# Editing a nanobody against a heavy metal transporter

The surface this nanobody covers on its target, a heavy metal transporter from Anaerolineae, is made mostly of β-strands, with loops at its margins. It mixes valine, serine and threonine with charged side chains of both signs.

The target, which may be one domain of the full protein: MDKKSFQVPNIGCDGCVKTIKNELSALPGVKRVDGEVESKVVTVEWDDPANWDKIVETLREIDYAPAGA

The starting nanobody: QLQLVESGGGLVQPGGSLRLSCEASGFTLSNNPNAWYRQAPGKQRELVAFIDEDGDINYADSVKGRFTISRDNAKNTVYLQMNSLRPEDTAIYYCAKIDVDDDGKIYSYWGKGTPVTVSS

Here is the predicted structure of the unmutated complex.
Amino acid sequence: MDKKSFQVPNIGCDGCVKTIKNELSALPGVKRVDGEVESKVVTVEWDDPANWDKIVETLREIDYAPAGA
Amino acid sequence: QLQLVESGGGLVQPGGSLRLSCEASGFTLSNNPNAWYRQAPGKQRELVAFIDEDGDINYADSVKGRFTISRDNAKNTVYLQMNSLRPEDTAIYYCAKIDVDDDGKIYSYWGKGTPVTVSS
């Protein structure tokens, strides 16, 4: 089980967080996703076959790239 | 009771330096993400610096190379060293602790802010 907390600057509302949760939860291996509008922080927990590179790629595709990615 | 208290703000000339401190009471800062945010008048609050639970650090592009976040776990304090300050750095600076519980839910704790003014 791997876990990472990171910022997503494009989060502006609850709908943004819902989109991120839905898209990441659909990835094989992703176990938990949460996001908070006020801090623009997302946390993801995952196992194989998910990995950080796939999570970042998915976030970029939906225009919610992590800060510094 | 749980508090984050920022200090170290003030008035400084362009090109100057300030060191902000954020001391936690009632909880510990270690093993959690900590961050500095800022909000200028009429603007949205923005990330300045973020240190994650593993110690990996990210900065906003506008402050890279000028600002440094650090953490002293023994003092339960997170710092923001601000060098080469510019008038556009004028804002209220907020410290935050990001907590993720056993169910993976995010909670954030915020200070009241410390004002920084960089005079032109």

Numbering runs sequentially along each chain and follows no antibody scheme. Every structure and outcome here is a prediction, with no affinity measurement behind it. Each candidate is made from the running best and compared with it.

## p.Ile106Leu

What does p.Ile106Leu do to the binder's predicted affinity for the target? It raises it.

In CDR3, binder Ile106 makes a backbone hydrogen bond to target Asp34 and rests against the target's Asp34 to Glu36 and Val41 to Thr43. Leucine keeps all of this except the contact with Gly35. Moving the side chain's branch away from the backbone may ease the fit, though the contacts alone do not explain the gain. Leu106 is carried forward.

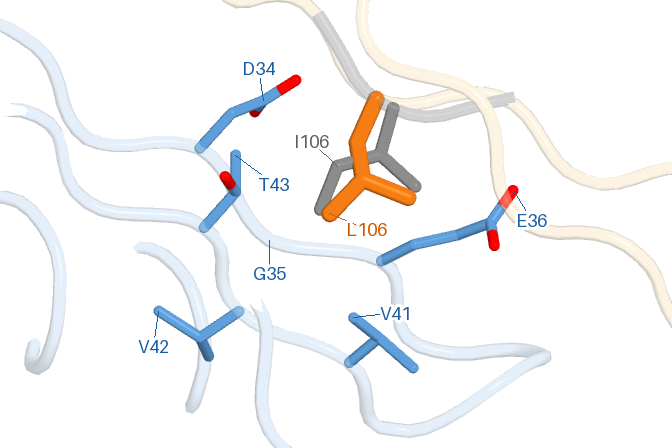
Binder p.Ile106Leu beside target Asp34, Glu36, Val41 and Thr43, with the old side chain gray, the new one orange and target residues blue. The close-ups each come from a single predicted structure, whose polar contacts are dashed; a bond that most other predictions lack is treated as absent in the text.

## p.Phe50Pro, p.Ile98Gln and p.Tyr107Asp

What happens to affinity when p.Phe50Pro, p.Ile98Gln and p.Tyr107Asp are introduced? It is predicted to fall sharply.

Binder Phe50, in CDR2, lies along target Ser5, Phe6 and Gln7. In CDR3, Ile98 meets target Val41 and Tyr107 grazes target Glu36. The candidate cannot be placed reliably on the target. Lost nonpolar surface is a plausible cause, but no single edit can be blamed.

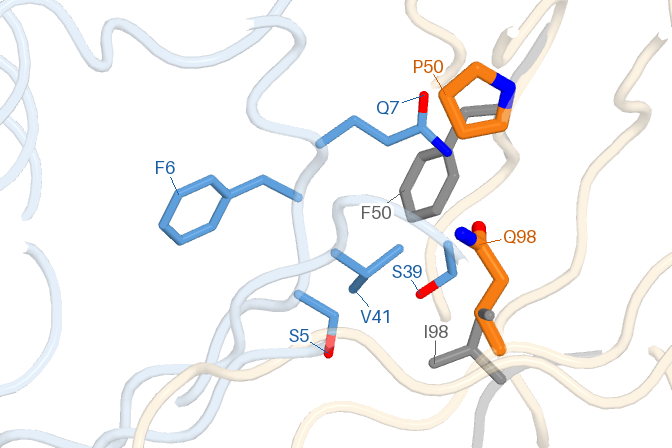
Binder p.Phe50Pro and p.Ile98Gln, laid onto the earlier pose near target Ser5, Phe6, Gln7 and Val41.

## p.Phe50Glu, p.Asn58Leu and p.Val100Leu

Is binding enhanced by p.Phe50Glu, p.Asn58Leu and p.Val100Leu? No, predicted binding is greatly diminished.

Besides the binder's Phe50 ring, these edits replace Asn58, which touches target Ala67, and Val100, which touches target Lys3 and Thr43. No dependable complex emerges. A carboxylate may be costly to bury where the ring sat, although either leucine could contribute too.

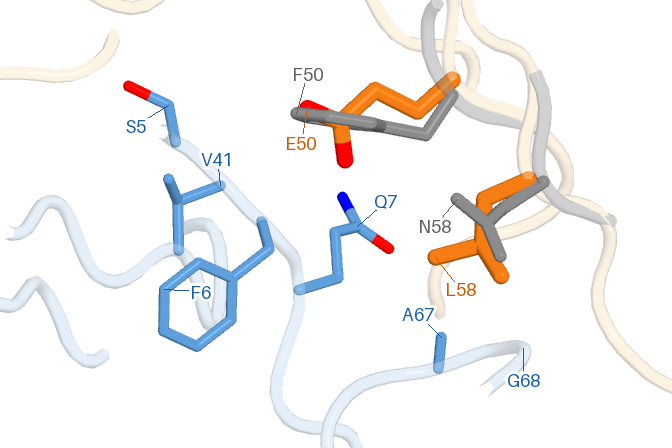
Binder p.Phe50Glu and p.Asn58Leu, overlaid on the earlier pose near target Ser5, Phe6, Gln7 and Ala67.

## p.Asn58Val

What does p.Asn58Val do to predicted affinity? It raises it greatly.

Both the old and the new CDR2 side chain rest against Ala67, in a target loop. Valine probably suits alanine's methyl group better than a polar amide does. Elsewhere, binder Ser108 gains a backbone hydrogen bond to target Glu36. Val58 joins Leu106 in the running best.

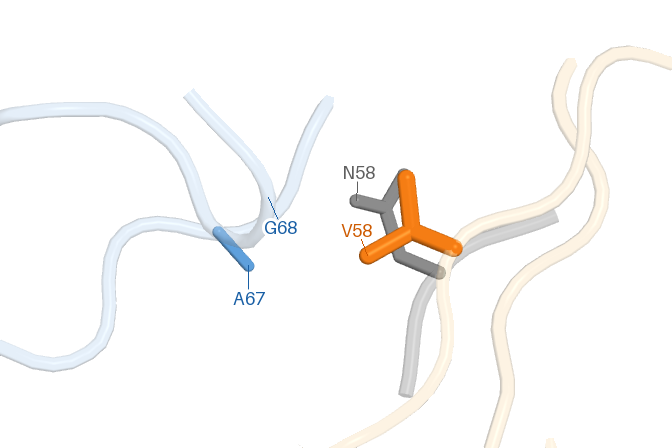
Binder p.Asn58Val beside target Ala67 and Gly68.

## p.Tyr107Pro

What happens to affinity when p.Tyr107Pro is introduced? Computed affinity falls steeply.

Binder Tyr107 only brushes target Glu36, yet with proline there the nanobody has no clear placement. So light a contact hardly explains the loss. Proline restricts the backbone and lacks an amide hydrogen, so it may distort the stretch holding binder Leu106 and Ser108 against the target.

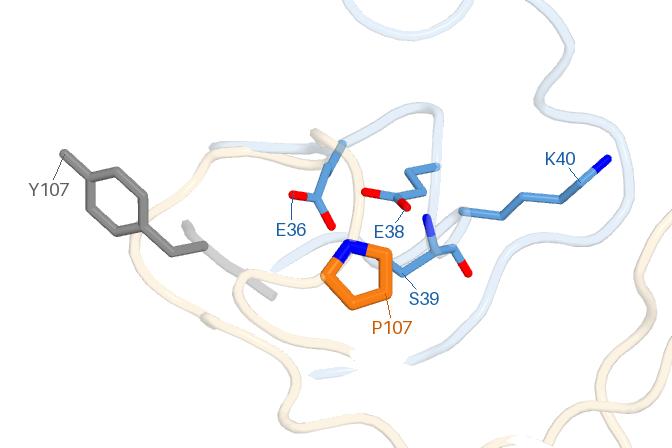
Binder p.Tyr107Pro, laid onto the earlier pose near target Glu36, Glu38, Ser39 and Lys40.

## p.Glu53Trp

Is binding enhanced by p.Glu53Trp? No, it is predicted to be diminished.

Binder Glu53, in CDR2, lies against target Lys4 and Ser5 and hydrogen-bonds to that serine's backbone and side chain. Tryptophan covers target Lys3 to Ser5 without those bonds. Binder Asp52 takes over the bond to the backbone, while binder Val100 loses target Lys3. The ring's bulk may disturb its neighbours more than its wider contact repays.

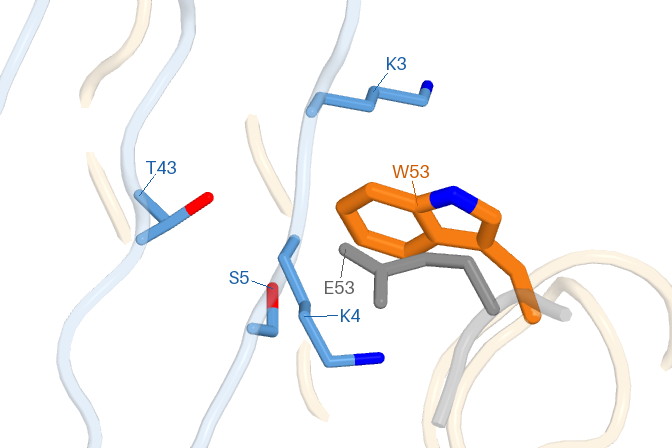
Binder p.Glu53Trp beside target Lys3, Lys4, Ser5 and Thr43.

## p.Asp103Ile

What does p.Asp103Ile do to affinity? Nothing meaningful; predicted affinity holds steady.

Whether aspartate or isoleucine, this CDR3 residue only skims target Arg32. Opposite charges can attract, but the aspartate seems too peripheral for its charge to matter much. The running best keeps Asp103.

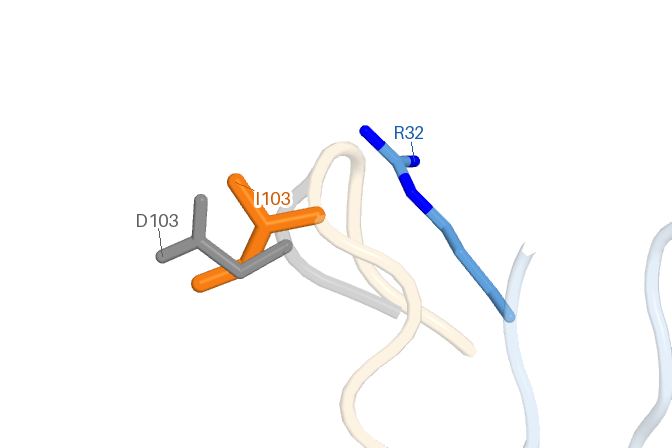
Binder p.Asp103Ile beside target Arg32.

## p.Glu53Thr

What happens to affinity when p.Glu53Thr is introduced? Modelled affinity falls a long way.

Threonine gives up glutamate's hold on target Lys4 and Ser5 and finds no lasting contact of its own. Binder Ser108 loses its backbone bond to target Glu36, though framework Tyr37 gains a hydrogen bond to target Gln7. Threonine is probably too short to reach the strand, and this time no neighbour takes over the bond to Ser5.

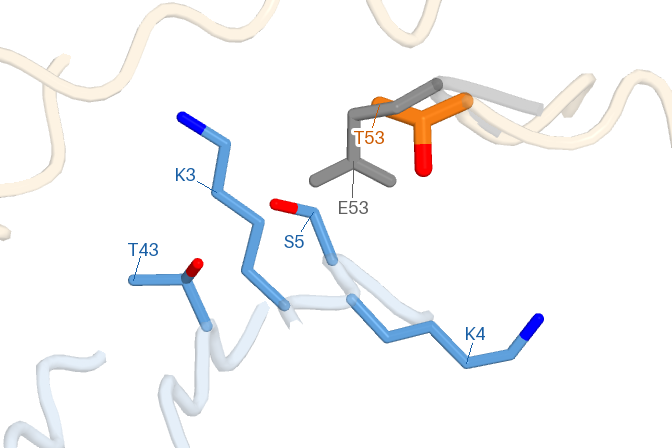
Binder p.Glu53Thr with target Lys3, Lys4, Ser5 and Thr43.

## p.Glu53Lys, p.Asp56Lys and p.Asp102Tyr

Is binding enhanced by p.Glu53Lys, p.Asp56Lys and p.Asp102Tyr? No, it is expected to be much weaker.

Binder Glu53 lies against target Lys4, and binder Asp56 forms a salt bridge with that same lysine. In CDR3, Asp102 makes a backbone hydrogen bond to target Arg32. The candidate's position on the target is uncertain. The new lysines plausibly repel Lys4, but their effect cannot be separated from the tyrosine's.

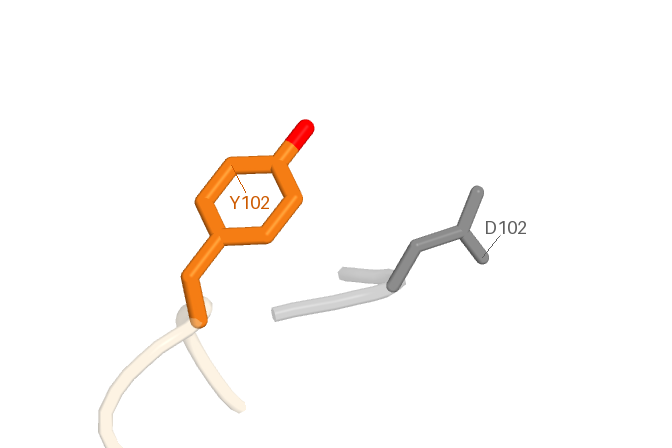
Binder p.Asp102Tyr, laid onto the earlier pose, with no target residue close enough to be drawn.

## p.Asp56Trp, p.Tyr107Phe and p.Ser108Lys

What do p.Asp56Trp, p.Tyr107Phe and p.Ser108Lys do to predicted affinity? They lower it severely.

Tryptophan cannot reproduce binder Asp56's salt bridge to target Lys4. Lysine complements target Glu36 in charge, but may be too long for the place where binder Ser108 hydrogen-bonds to it. Phenylalanine removes only a hydroxyl from the lightly engaged binder Tyr107. With no trustworthy complex, each edit's share remains open.

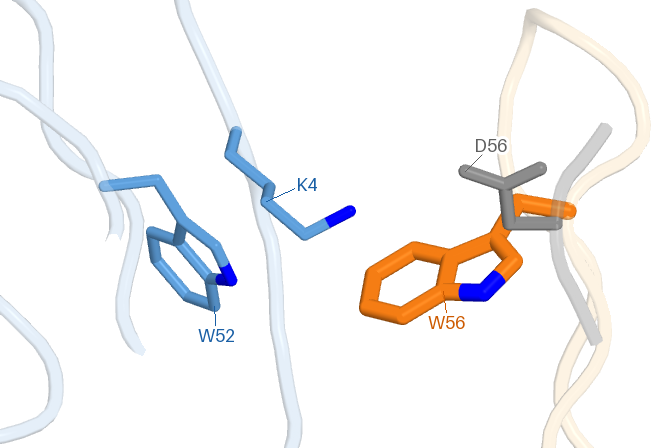
Binder p.Asp56Trp, overlaid on the earlier pose near the target's Lys4 and Trp52.

## p.Glu53Ser, p.Leu106His and p.Tyr107Pro

What happens to affinity when p.Glu53Ser, p.Leu106His and p.Tyr107Pro are introduced? It drops heavily in the prediction.

Serine shortens the binder side chain that reaches target Ser5, and histidine puts a polar ring where leucine covers target Val41 to Thr43. No convincing bound arrangement results. The proline was very damaging alone and could suffice here, so little can be concluded about its companions.

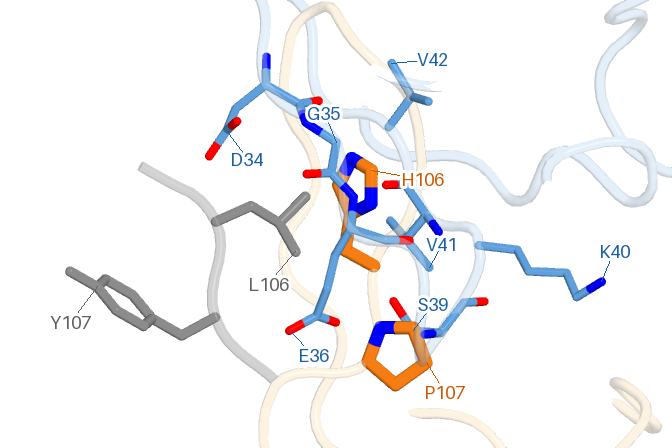
Binder p.Leu106His and p.Tyr107Pro, laid onto the earlier pose near target Asp34, Gly35, Glu36 and Val41.

## p.Asn34Leu, p.Ile98Phe and p.Val100Ile

Is binding enhanced by p.Asn34Leu, p.Ile98Phe and p.Val100Ile? Yes, predicted binding is enhanced.

Binder Phe98 keeps isoleucine's contact with target Val41 and also reaches target Ser39. Binder Ile100 stays on target Thr43 but leaves Lys3, and CDR1 position 34 has no sustained target contact before or after. Binder Leu106 trades target Glu36 and Val42 for Gly35, while binder Ser108 loses its backbone bond to Glu36. The aromatic ring may fill the interface better, but none of these edits is tested alone. All three enter the running best.

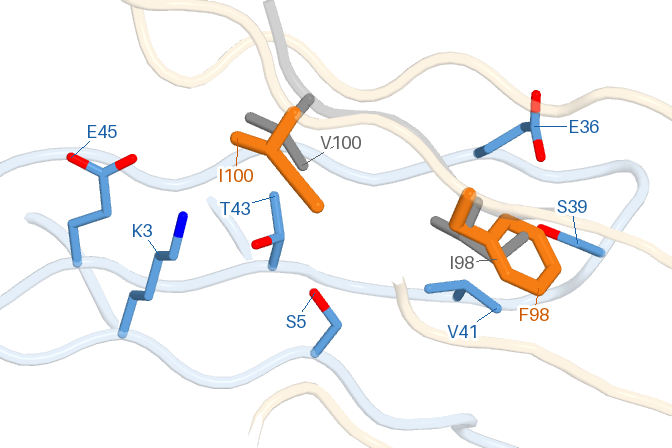
Binder p.Val100Ile and p.Ile98Phe with target Lys3, Ser39, Val41 and Thr43.

## p.Glu53His

What does p.Glu53His do to affinity? Very little; computed affinity stays about level.

Histidine leans on target Lys3 and abandons glutamate's contacts with target Lys4 and Ser5. Binder Asp52 now touches Ser5 and hydrogen-bonds to its backbone, which may compensate. That bond also appears with tryptophan, so histidine's smaller ring may be easier to accommodate, although the running best has changed in between. Glu53 stays.

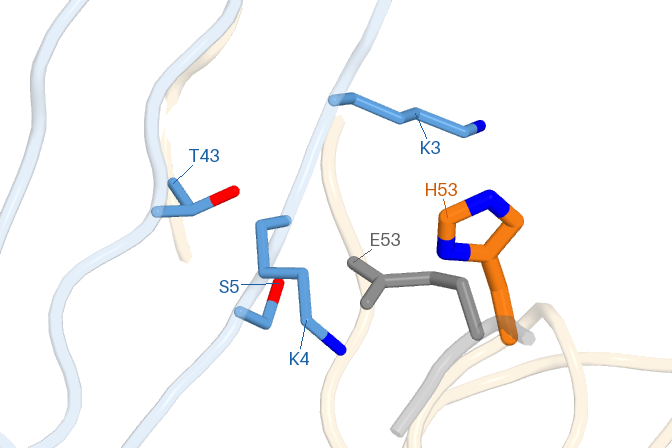
Binder p.Glu53His with target Lys3, Lys4, Ser5 and Thr43.

## p.Glu53Thr, p.Gly104Glu and p.Ser108Asn

What happens to affinity when p.Glu53Thr, p.Gly104Glu and p.Ser108Asn are introduced? Predicted affinity falls sharply.

Binder Gly104 sits at the fringe of target Arg32, Asp34, Thr43 and Glu45, where a glutamate could meet like charges. Asparagine may upset binder Ser108's hydrogen bond to target Glu36. The complex is too uncertain to check either idea, and the threonine, already very costly alone, could explain the result.

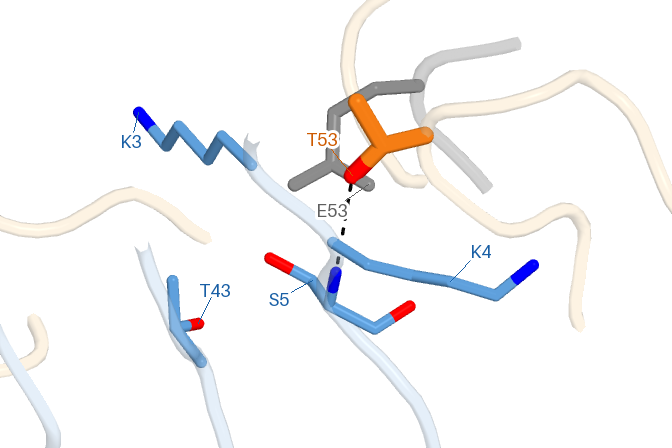
Binder p.Glu53Thr, overlaid on the earlier pose near target Lys3, Lys4, Ser5 and Thr43.

## p.Gly104Trp

Is binding enhanced by p.Gly104Trp? No, modelled binding is essentially unaltered.

Where the CDR3 glycine hardly reaches the surface, tryptophan spreads over the target's Arg32 to Asp34 and Thr43 to Glu45. Binder Leu106 regains its contact with target Glu36, and binder Ser108 its backbone bond to that residue. Shielding charged groups from water may cost as much as the extra contact earns. The edit is not kept.

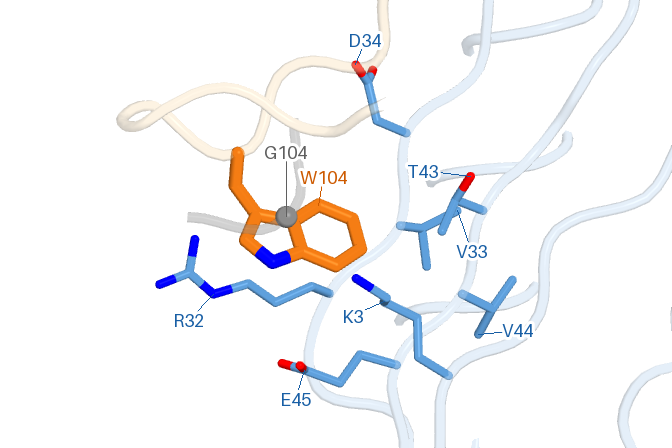
Binder p.Gly104Trp beside target Arg32, Val33, Asp34, Thr43, Val44 and Glu45.

## p.Asp52Ser

What does p.Asp52Ser do to affinity? Nothing of note; it is predicted to hold steady.

Binder Asp52, in CDR2, forms a salt bridge with target Lys4. Serine loses the charge but still touches that lysine, and it hydrogen-bonds to the backbone of target Ser5. Binder Asp54 also comes against Lys4, while framework Trp110 loses target Glu38. Gains and losses appear to cancel, and the running best keeps Asp52.

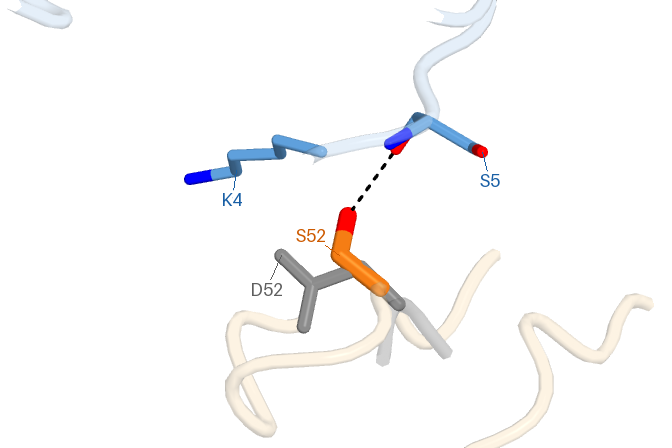
Binder p.Asp52Ser beside target Lys4 and Ser5.

## What this target wants from a binder

The best design overall carries p.Asn34Leu, p.Asn58Val, p.Ile98Phe, p.Val100Ile and p.Ile106Leu. It is predicted to bind far better than the start, and its interface is modelled with confidence.

Its sequence: QLQLVESGGGLVQPGGSLRLSCEASGFTLSNNPLAWYRQAPGKQRELVAFIDEDGDIVYADSVKGRFTISRDNAKNTVYLQMNSLRPEDTAIYYCAKFDIDDDGKLYSYWGKGTPVTVSS

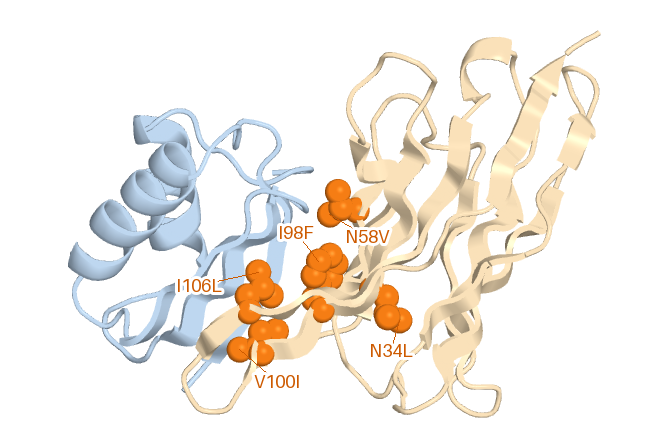
The whole final complex, with the target pale blue, the binder pale orange and the side chains that differ from the start as orange spheres.

The predictions favor well-fitted nonpolar side chains over the target's small, uncharged residues. The clearest cases are binder Val58 on target Ala67 and binder Leu106 on target Val41 and Thr43. Binder Phe98 and Ile100 are supported only as a group with Leu34. Binder Phe50, over target Ser5, Phe6 and Val41, looks worth keeping, though it is replaced only alongside other edits.

Around these, the favored designs offer polar partners. Binder Asp52 and Asp56 pair with target Lys4, with serine tolerated at 52. Binder Glu53 hydrogen-bonds to target Ser5, and histidine is tolerated there, with Asp52 taking up the bond to the backbone. Binder Ser108 bonds to target Glu36, and binder Asp102 and Leu106 make backbone bonds to target Arg32 and Asp34. Framework Tyr37, Arg45, Leu47 and Trp110 engage the target's Gln7, Glu38 and Ser39, but go untested.

The predictions argue against proline at binder position 107 and threonine or tryptophan at 53, and less directly against positive charge near target Lys4. They give no reward for added nonpolar bulk at binder positions 103 or 104, beside the charged edge of the site.